The target is holo-ACP synthase from Nevskia, an enzyme that attaches a phosphopantetheine arm to acyl carrier protein. The site considered here spans helices, neighboring strands and loops, and the binder is a nanobody of 121 residues. Nothing here rests on measurement: every structure and every effect is predicted.

Target sequence: MPAACSSACRQRLPRFARRWRRLARRLERAHLIHGIGTDLLRIERCEELYARQGERALSKLLMPEERAAVPQAKSIGYAIARAFAAKEAFVKALGTGFHGVSYQDVGALREAKQRPRLIFSAAMRARLEALGIVQAHLSFTDEAGMIIAFVVLECGDGSPASRKMPG

Starting nanobody: EVQLVESGGGLVQPGGSLRLSCAASGFTISNSTVYWVRQAPGKGLEWVSEIRPKDGSIKYPDSVKGRFTISRDNAKNTLYLQMNSLRPEDTAVYYCAKASDSSSNQVLGYRGQGTLVTVSS

Here is the predicted structure of the unmutated complex.
């Protein structure tokens, strides 16, 4: 069992009483934060990257779903910046660095009148499930030519019922 | 209600073939990322194939590339996994899965009950 999500919180229970540990584990499994990540970058840097690399930047940095959304963005630089910041914030929240994580494993989409959300490759979903991560929250703000992404990853209780929480 | 029902598992000799089916209801499979994952005894989940909704792009890990083929029949709302040149290490419970809705923060999508594939002489 991965230690990152479920075990860190339980290590703060110093008691040997079996009944109290069992109750504490139930309560802790209801709501746990696996990790939080943020990333800040200048949109202009991403415009410059696109000027240098063109379509290569899009194919390297964006998942197909993100690339399909580029025509609706304010600019190509903004689309790249939003996607890149989200991926970086996700990796920080995950806590493993980019080892074994590709830019094609995680992306960000925003549909009209909806909050932005992370999307994942099948490989990344399987990995997140193994870590006990059931929800991923994403928020952006931008001002003065910069964008911040903020990611929160939540654990579930690990029960079979968590498979029925899609919505 | 979203439901996914796998079938087609069984016992097969090394080098053999099987075709898994997944009947989907409660959603249209061409509108979602649908995929196969497997769980070998004593191991975690491993994805084995994925097909995306819009461009229909398909991915496989190196462990099955060239041997497994994912496909879908949109008229029957059914996902398939053709497995050829099976090896003992392919022994696992195979699950059909649908990615979560785009309006949801849920990481995990829906998964069926699974079908057992045993590759053994």
């Amino acid at each position: 069992m991965p230690a990152a999500c479920s075990s860190a919180c339980r290590q703060r229970l110093p008691r040997f009483a079996r009944r109290w540990r069992r109750l504490a584990r139930r309560l802790e499994r209801a709501h746990l934060i696996h990790g939080i990540g943020t990333d800040l970058l200048r949109i202009e840097r991403c415009e410059e990257l696109y000027a240098r690399q063109g379509e290569r930047a899009l194919s390297k940095l964006l998942m197909p779903e993100e690339r399909a959304a580029v025509p609706q963005a304010k600019s190509i630089g903004y689309a790249i910046a939003r996607a890149f910041a989200a991926k970086e914030a996700f990796v920080k929240a995950l806590g493993t660095g980019f080892h074994g994580v590709s830019y094609q494993d995680v992306g960000a989409l925003r549909e009209a009148k909806q909050r932005p959300r992370l999307i994942f490759s099948a490989a990344m979903r399987a990995r997140l499930e193994a870590l006990g991560i059931v929800q991923a929250h994403l928020s952006f703000t931008d001002e003065a030519g910069m964008i911040i992404a903020f990611v929160v990853l939540e654990c579930g209780d690990g029960s079979p019922a968590s498979r029925k929480m899609p919505g | 209600e979203v439901q996914l029902v796998e079938s087609g598992g069984g016992l097969v000799q090394p080098g053999g073939s099987l075709r898994l089916s997944c009947a989907a209801s409660g959603f249209t499979i061409s509108n979602s990322t649908v995929y196969w994952v497997r769980q070998a005894p004593g191991k975690g989940l491993e994805w084995v194939s994925e097909i995306r909704p819009k461009d229909g792009s398909i991915k496989y890990p190196d462990s099955v590339k060239g041997r497994f083929t994912i496909s879908r029949d949109n008229a029957k709302n059914t996902l398939y996994l053709q497995m050829n040149s099976l090896r003992p290490e392919d022994t696992a419970v195979y699950y059909c899965a649908k990615a979560s809705d785009s309006s949801s923060n849920q990481v995990l999508g829906y998964r069926g009950q699974g079908t057992l594939v045993t590759v053994s002489s």

Residues are numbered sequentially along each chain, not by an antibody scheme. In the starting complex, binder Tyr35, Trp47 and Glu50 gather around Ala122 on a target helix, and binder Arg111 forms a salt bridge with Glu129 farther along it. The nanobody's CDR2 loop meets target Pro64 and Glu65, while CDR3 runs beside the target strand from Val134 to His137. Each mutant is made from the running best, initially this design, and compared with it.

## Mutant 1: Ser103Asn and Asn105Asp

With Ser103Asn and Asn105Asp in place, the nanobody is predicted to bind worse. In the starting CDR3, Ser103 only grazes target Gln114 and Arg117, whereas Asn105 pairs its backbone with target Ala136 and both packs against and hydrogen-bonds to His137. The mutant cannot be placed reliably on the target. A negative charge may be unwelcome beside this strand, but the two effects cannot be separated. Neither change is kept.

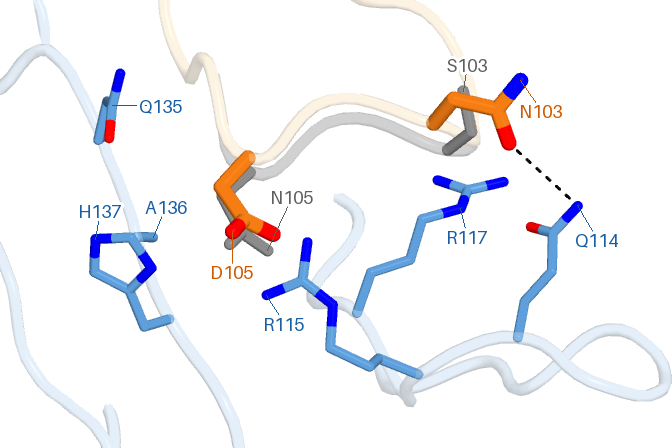
Asn105Asp and Ser103Asn near target Gln114, Arg117, Ala136 and His137, with old side chains gray, new ones orange and target residues blue. In every panel, a dashed line is a polar contact in that particular model; only those that persist from model to model count as bonds in the text.

## Mutant 2: Tyr35Gln and Asp101Tyr

The takeaway for Tyr35Gln with Asp101Tyr is that predicted binding deteriorates. Tyr35, in CDR1, rests against target Ala122 and Arg125, while Asp101, in CDR3, has no lasting contact. No dependable complex emerges for the mutant. Losing the aromatic ring at 35 is a plausible cause, although added bulk at 101 may contribute. The starting design remains the running best.

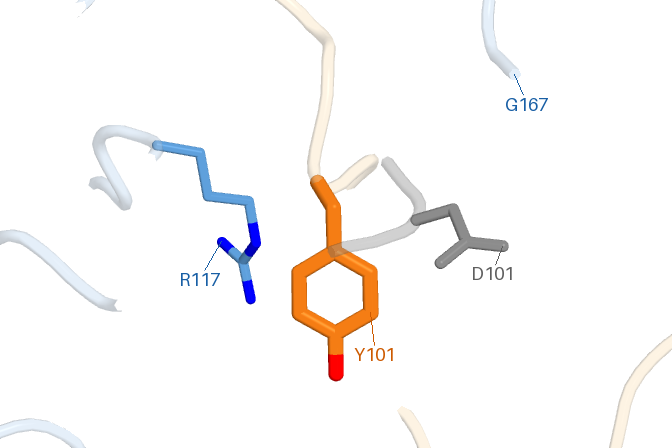
Asp101Tyr, laid onto the earlier design's pose, near target Arg117 and Gly167.

## Mutant 3: Gln106Gly and Tyr110Phe

For Gln106Gly with Tyr110Phe, the computed effect on binding is a decrease. In CDR3, Gln106 brushes target Val134, Gln135 and Pro166, and Tyr110 lies against Pro166. The mutant's position is uncertain, so its contacts cannot be read. Glycine may loosen the segment that pairs with the target strand, or the tyrosine hydroxyl may matter. Both changes are dropped.

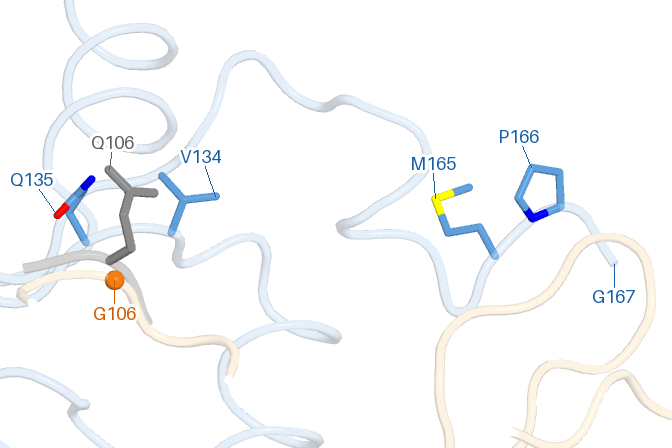
Gln106Gly beside target Val134, Gln135 and Pro166.

## Mutant 4: Asn105Val and Val107Leu

Carrying Asn105Val and Val107Leu, the nanobody is expected to bind less well. Both original residues hold CDR3 to the target strand through backbone hydrogen bonds, and Val107 also nestles among target Leu128, Val134, Gln135 and Ala136. The mutant has no trustworthy binding geometry. Valine at 105 lacks a polar group for target His137, and leucine at 107 may be too long; either could explain the loss. The running best is unchanged.

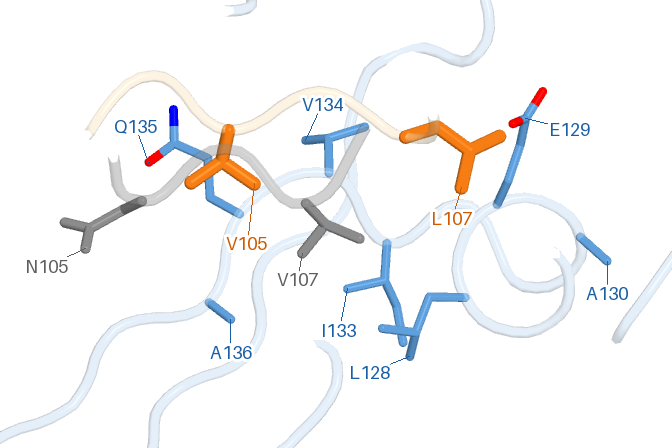
Val107Leu and Asn105Val, laid onto the earlier pose, near target Leu128, Val134, Gln135 and Ala136.

## Mutant 5: Lys54Ile and Ala99Pro

The result for Lys54Ile with Ala99Pro is that predicted binding improves. In CDR2, Lys54 has no steady partner, but Ile54 packs against target Pro64 and Glu65. In CDR3, Ala99 scarcely reaches target Arg125, whereas Pro99 rests on it. The added nonpolar contact appears to outweigh a lost hydrogen bond from binder Ser102 to target Glu111, though neither change can be credited alone. Both enter the running best.

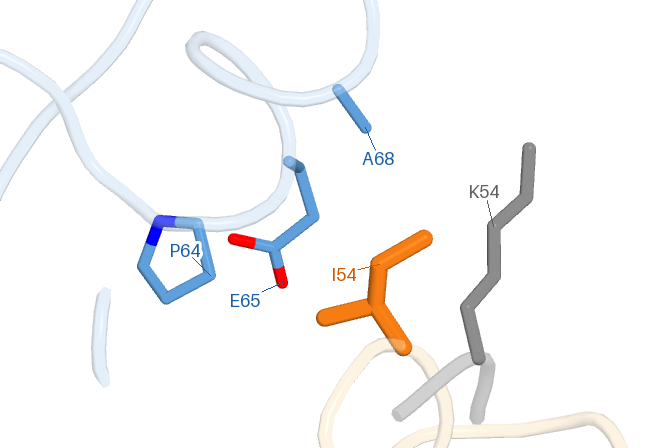
Lys54Ile beside target Pro64, Glu65 and Ala68.

## Mutant 6: Tyr35Gln

For Tyr35Gln alone, the computed effect on binding is a large decrease. The ring that lies against target Ala122 and Arg125 gives way to a flexible amide, and the nanobody no longer settles convincingly on the target. This isolates position 35 and suggests that the helix needs the broad surface tyrosine supplies. Tyr35 stays.

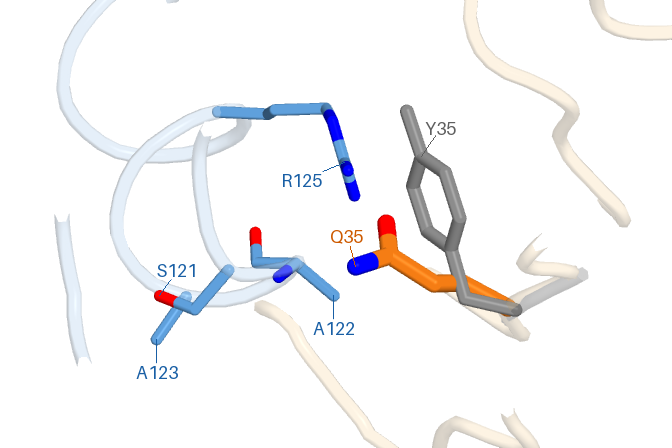
Tyr35Gln, laid onto the earlier pose, near target Ala122 and Arg125.

## Mutant 7: Arg52Asn

With Arg52Asn in place, the nanobody is predicted to bind better. Arg52, in CDR2, packs against target Pro64 and forms a salt bridge with Glu65. Asn52 keeps the packing and offers Glu65 a hydrogen bond instead. A salt bridge does not always repay the cost of desolvating and immobilizing a long charged side chain, and the compact amide may simply fit more easily. This mutant becomes the running best.

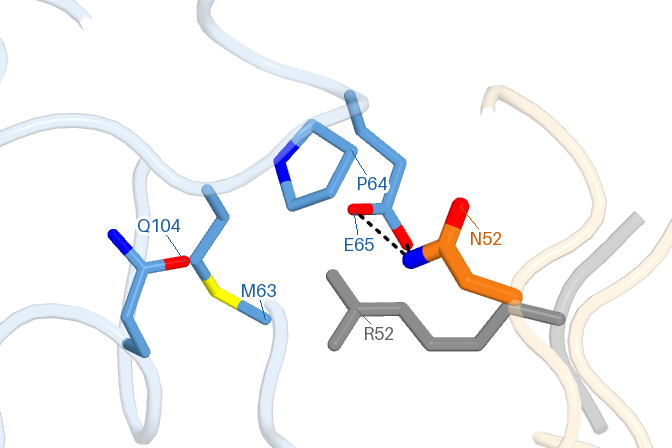
Arg52Asn beside target Met63, Pro64, Glu65 and Gln104.

## Mutant 8: Asn52Tyr

The takeaway for Asn52Tyr is that modelled binding deteriorates. Tyrosine lies against target Met63 and Pro64 but gives up the hydrogen bond to Glu65, and binder Ile54 loses its contact with Pro64. The ring seems to gain its own packing at the expense of a polar interaction and a neighbor's fit. Asn52 is retained.

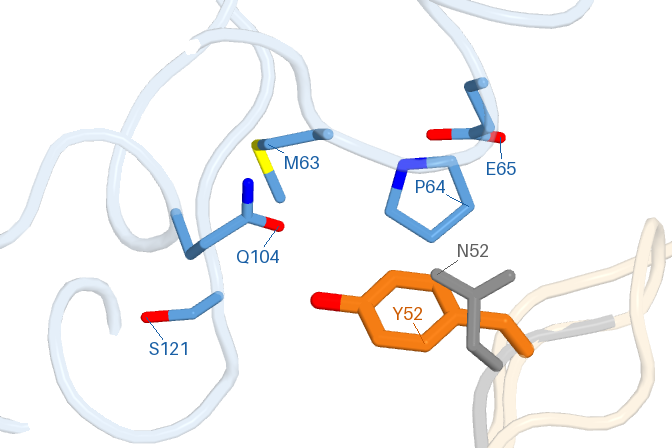
Asn52Tyr beside target Met63, Pro64 and Glu65.

## Mutant 9: Tyr35Leu

Tyr35Leu brings a large decrease in computed binding. Leucine is hydrophobic, yet with it replacing the ring against target Ala122 and Arg125, no reliable complex is found. Hydrophobicity alone therefore seems insufficient, and tyrosine's flat shape, reach or hydroxyl may be needed. The change is discarded.

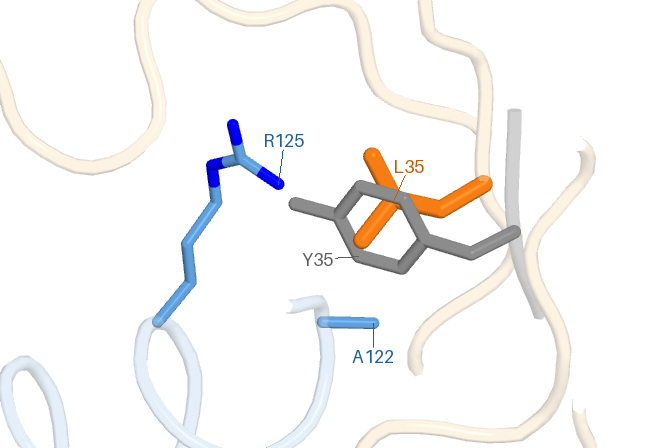
Tyr35Leu near target Ala122 and Arg125.

## Mutant 10: Tyr35Arg and Glu50Arg

With Tyr35Arg and Glu50Arg together, the nanobody is expected to bind far worse. Glu50, in CDR2, touches target Ala122 and hydrogen-bonds to its backbone, next to the patch covered by Tyr35. The mutant's placement is unresolved. The new arginines might repel each other and target Arg125, but the loss of tyrosine could be enough by itself. Neither change is carried forward.

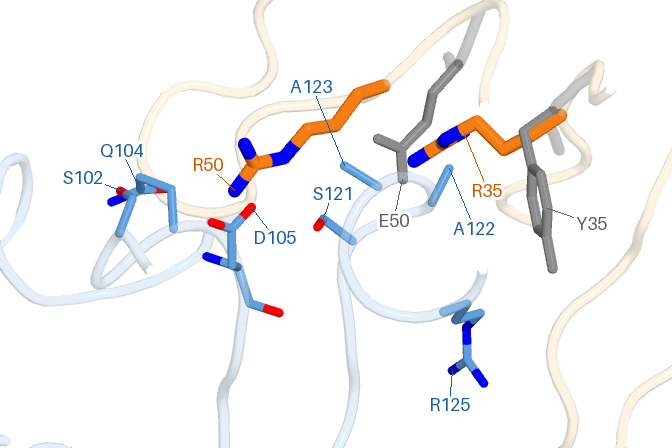
Glu50Arg and Tyr35Arg, laid onto the earlier pose, near target Ser121, Ala122 and Arg125.

## Mutant 11: Tyr35Val and Asn105Phe

The result for Tyr35Val with Asn105Phe is that predicted binding deteriorates sharply. Valine is probably too short to replace the ring against target Ala122 and Arg125, and phenylalanine cannot reproduce asparagine's hydrogen bonding with target His137. With no credible model of the complex, the loss cannot be divided between the two. The running best stands.

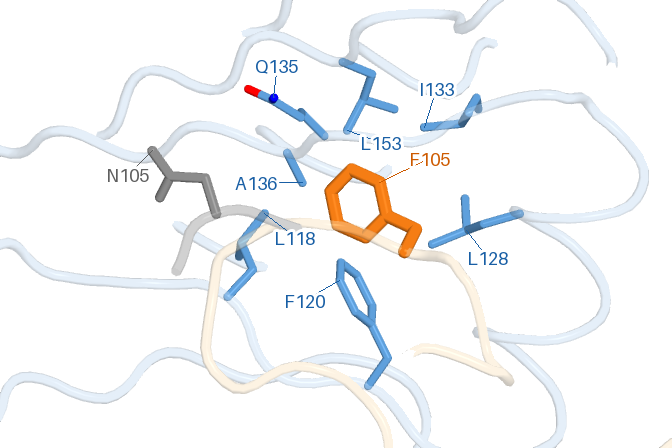
Asn105Phe, laid onto the earlier pose, near target Phe120, Leu128, Gln135 and Ala136.

## Mutant 12: Ser100Asp and Ser102Asn

For Ser100Asp with Ser102Asn, the computed effect on binding is essentially none. Position 100 in CDR3 makes no steady contact as either serine or aspartate. In the running best, Ser102 again hydrogen-bonds to target Glu111, and it engages target Arg117 through packing and a backbone hydrogen bond. Asn102 loses all of this, while binder Leu108 gains contact with target Arg163. Either the serine's contacts are worth little or the gain offsets them. The changes are not kept.

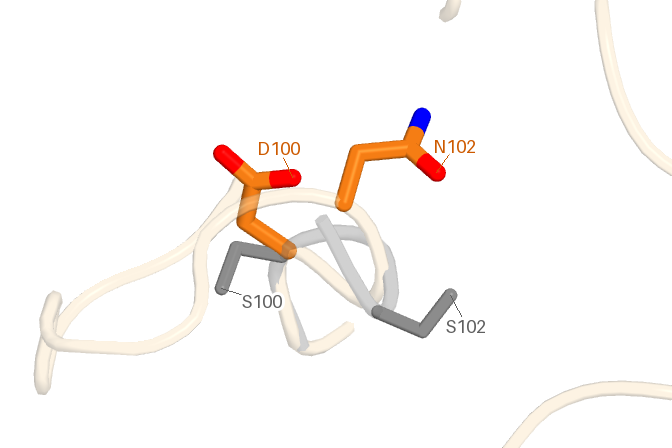
Ser102Asn and Ser100Asp, with the old binder laid onto the new pose and no target residue near enough to draw.

## Mutant 13: Tyr35Leu and Asp55Thr

Carrying Tyr35Leu and Asp55Thr, the nanobody is predicted to bind far worse. Asp55, in CDR2, sits against target Pro64, but the mutant is too uncertainly positioned to show what threonine does there. Tyr35Leu alone already causes a large loss, so the lesson is only that Asp55Thr does not rescue it. Both are set aside.

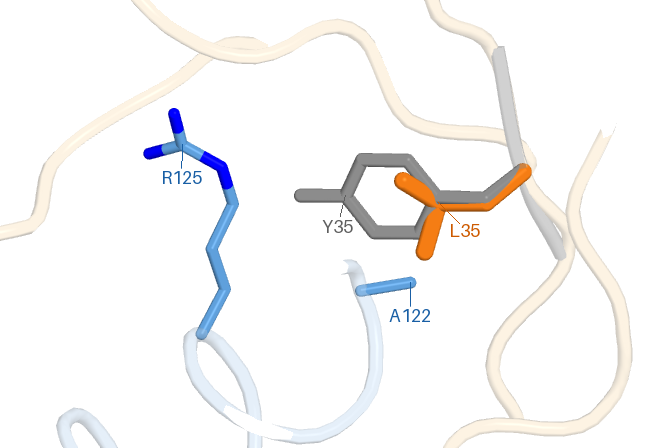
Tyr35Leu, laid onto the earlier pose, near target Ala122 and Arg125.

## Mutant 14: Asn52Leu and Ser103Gly

The takeaway for Asn52Leu with Ser103Gly is that modelled binding deteriorates greatly. Leu52 still touches target Pro64 but lacks the hydrogen bond to Glu65, and binder Ile54 and Asp55 both lose contact with Pro64. In CDR3, Gly103 gains a backbone hydrogen bond to target Gln114 and Val107 reaches target Ile133, but Ser102 loses its backbone bond to target Arg117. The weakened CDR2 patch is a likely cause, although glycine may also unsettle CDR3. Neither change survives.

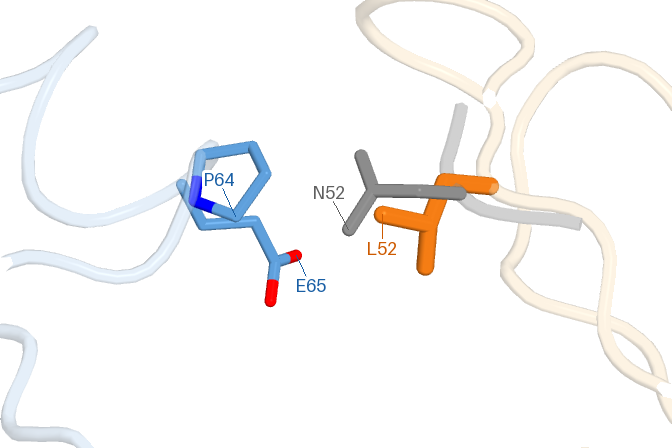
Asn52Leu beside target Pro64 and Glu65.

## Mutant 15: Ser100Pro

Ser100Pro brings an increase in computed binding. Where serine has no stable contact, proline packs against target Arg125. Binder Val107 also gains contact with target Ile133, while Ser102 stops packing against target Arg117. Proline adds nonpolar surface and restricts the backbone, so it may help hold CDR3 in a suitable shape. The change joins the running best.

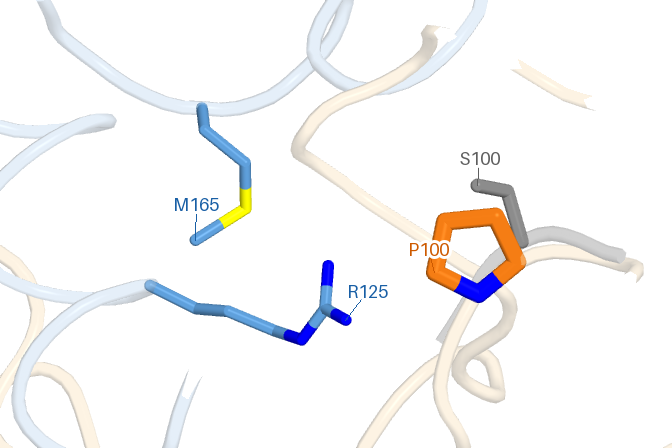
Ser100Pro near target Arg125 and Met165.

## Mutant 16: Pro53Tyr and Leu108Ile

With Pro53Tyr and Leu108Ile in place, the nanobody is expected to bind better. In CDR2, Pro53 makes no steady contact, whereas Tyr53 lightly brushes target Glu65, and neighboring Ile54 now extends to target Ala68. In CDR3, Ile108 rests on target Glu129 just as leucine does. A small adjustment of CDR2 may be responsible, but the contacts do not settle which change helps. Both are carried forward.

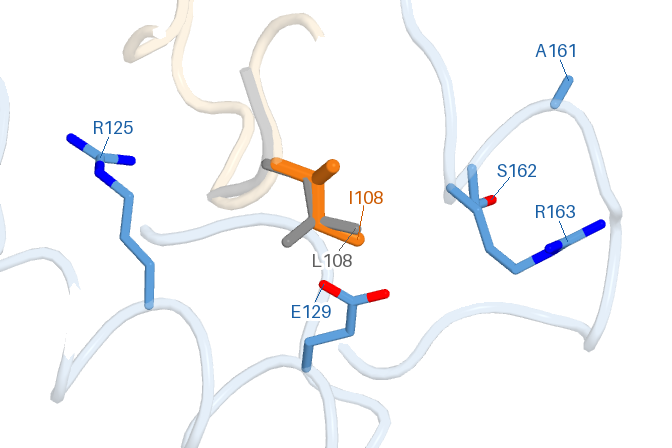
Leu108Ile near target Arg125, Glu129 and Arg163.

## Mutant 17: Asn52Met

The result for Asn52Met is that predicted binding deteriorates. Methionine lies against target Glu65, as binder Tyr53 now does, but asparagine's hydrogen bond to Glu65 and its contact with Pro64 are gone. As with tyrosine and leucine at 52, packing appears to be a poor substitute for a polar link to the carboxylate. Asn52 stays.

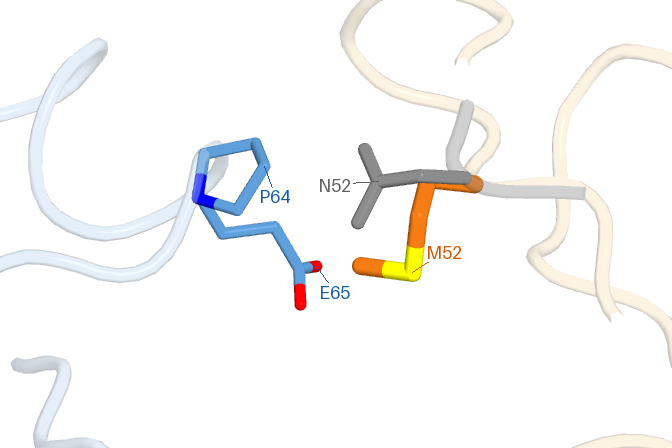
Asn52Met beside target Pro64 and Glu65.

## What the target wants from a binder

The best design overall is mutant 16, which carries Arg52Asn, Pro53Tyr, Lys54Ile, Ala99Pro, Ser100Pro and Leu108Ile. It is predicted to bind far better than the start, and its interface is modelled with confidence.

Final nanobody: EVQLVESGGGLVQPGGSLRLSCAASGFTISNSTVYWVRQAPGKGLEWVSEINYIDGSIKYPDSVKGRFTISRDNAKNTLYLQMNSLRPEDTAVYYCAKPPDSSSNQVIGYRGQGTLVTVSS

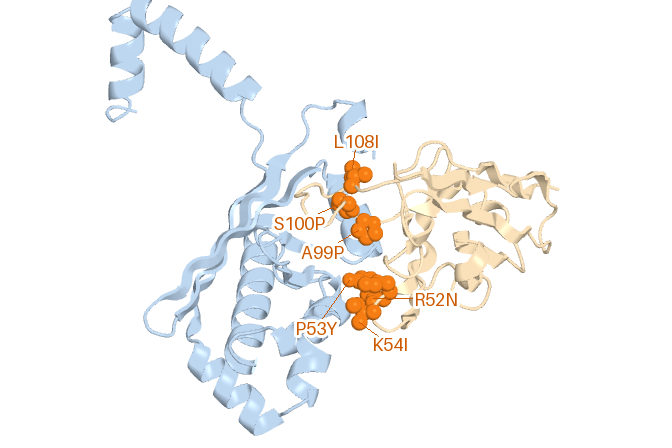
The whole final complex, with the target pale blue, the binder pale orange and side chains that differ from the start as orange spheres.

The predictions favor tyrosine at binder position 35, against target Ala122, with Trp47 and Glu50 alongside. Every mutant that replaces it fares worse, although no other aromatic residue is tested. At target Pro64 and Glu65, they favor a compact hydrogen-bonding side chain at 52, with asparagine preferred to arginine and to larger or nonpolar alternatives. A hydrophobic Ile54 fits beside it, though its benefit is seen only in a paired change.

In CDR3, the predictions favor proline at 100, near target Arg125, in a design that also has Pro99. They support keeping Asn105 and Val107, a polar amide and a small branched side chain, paired with the target strand, although that evidence also comes from double changes. Binder Leu45, Ile108 and Arg111 complete the interface around target Glu129, while Ser102 appears more forgiving. The changes to avoid are those that remove the ring at 35, sacrifice the polar link from 52 to target Glu65, or risk disturbing the pairing of CDR3 with the strand.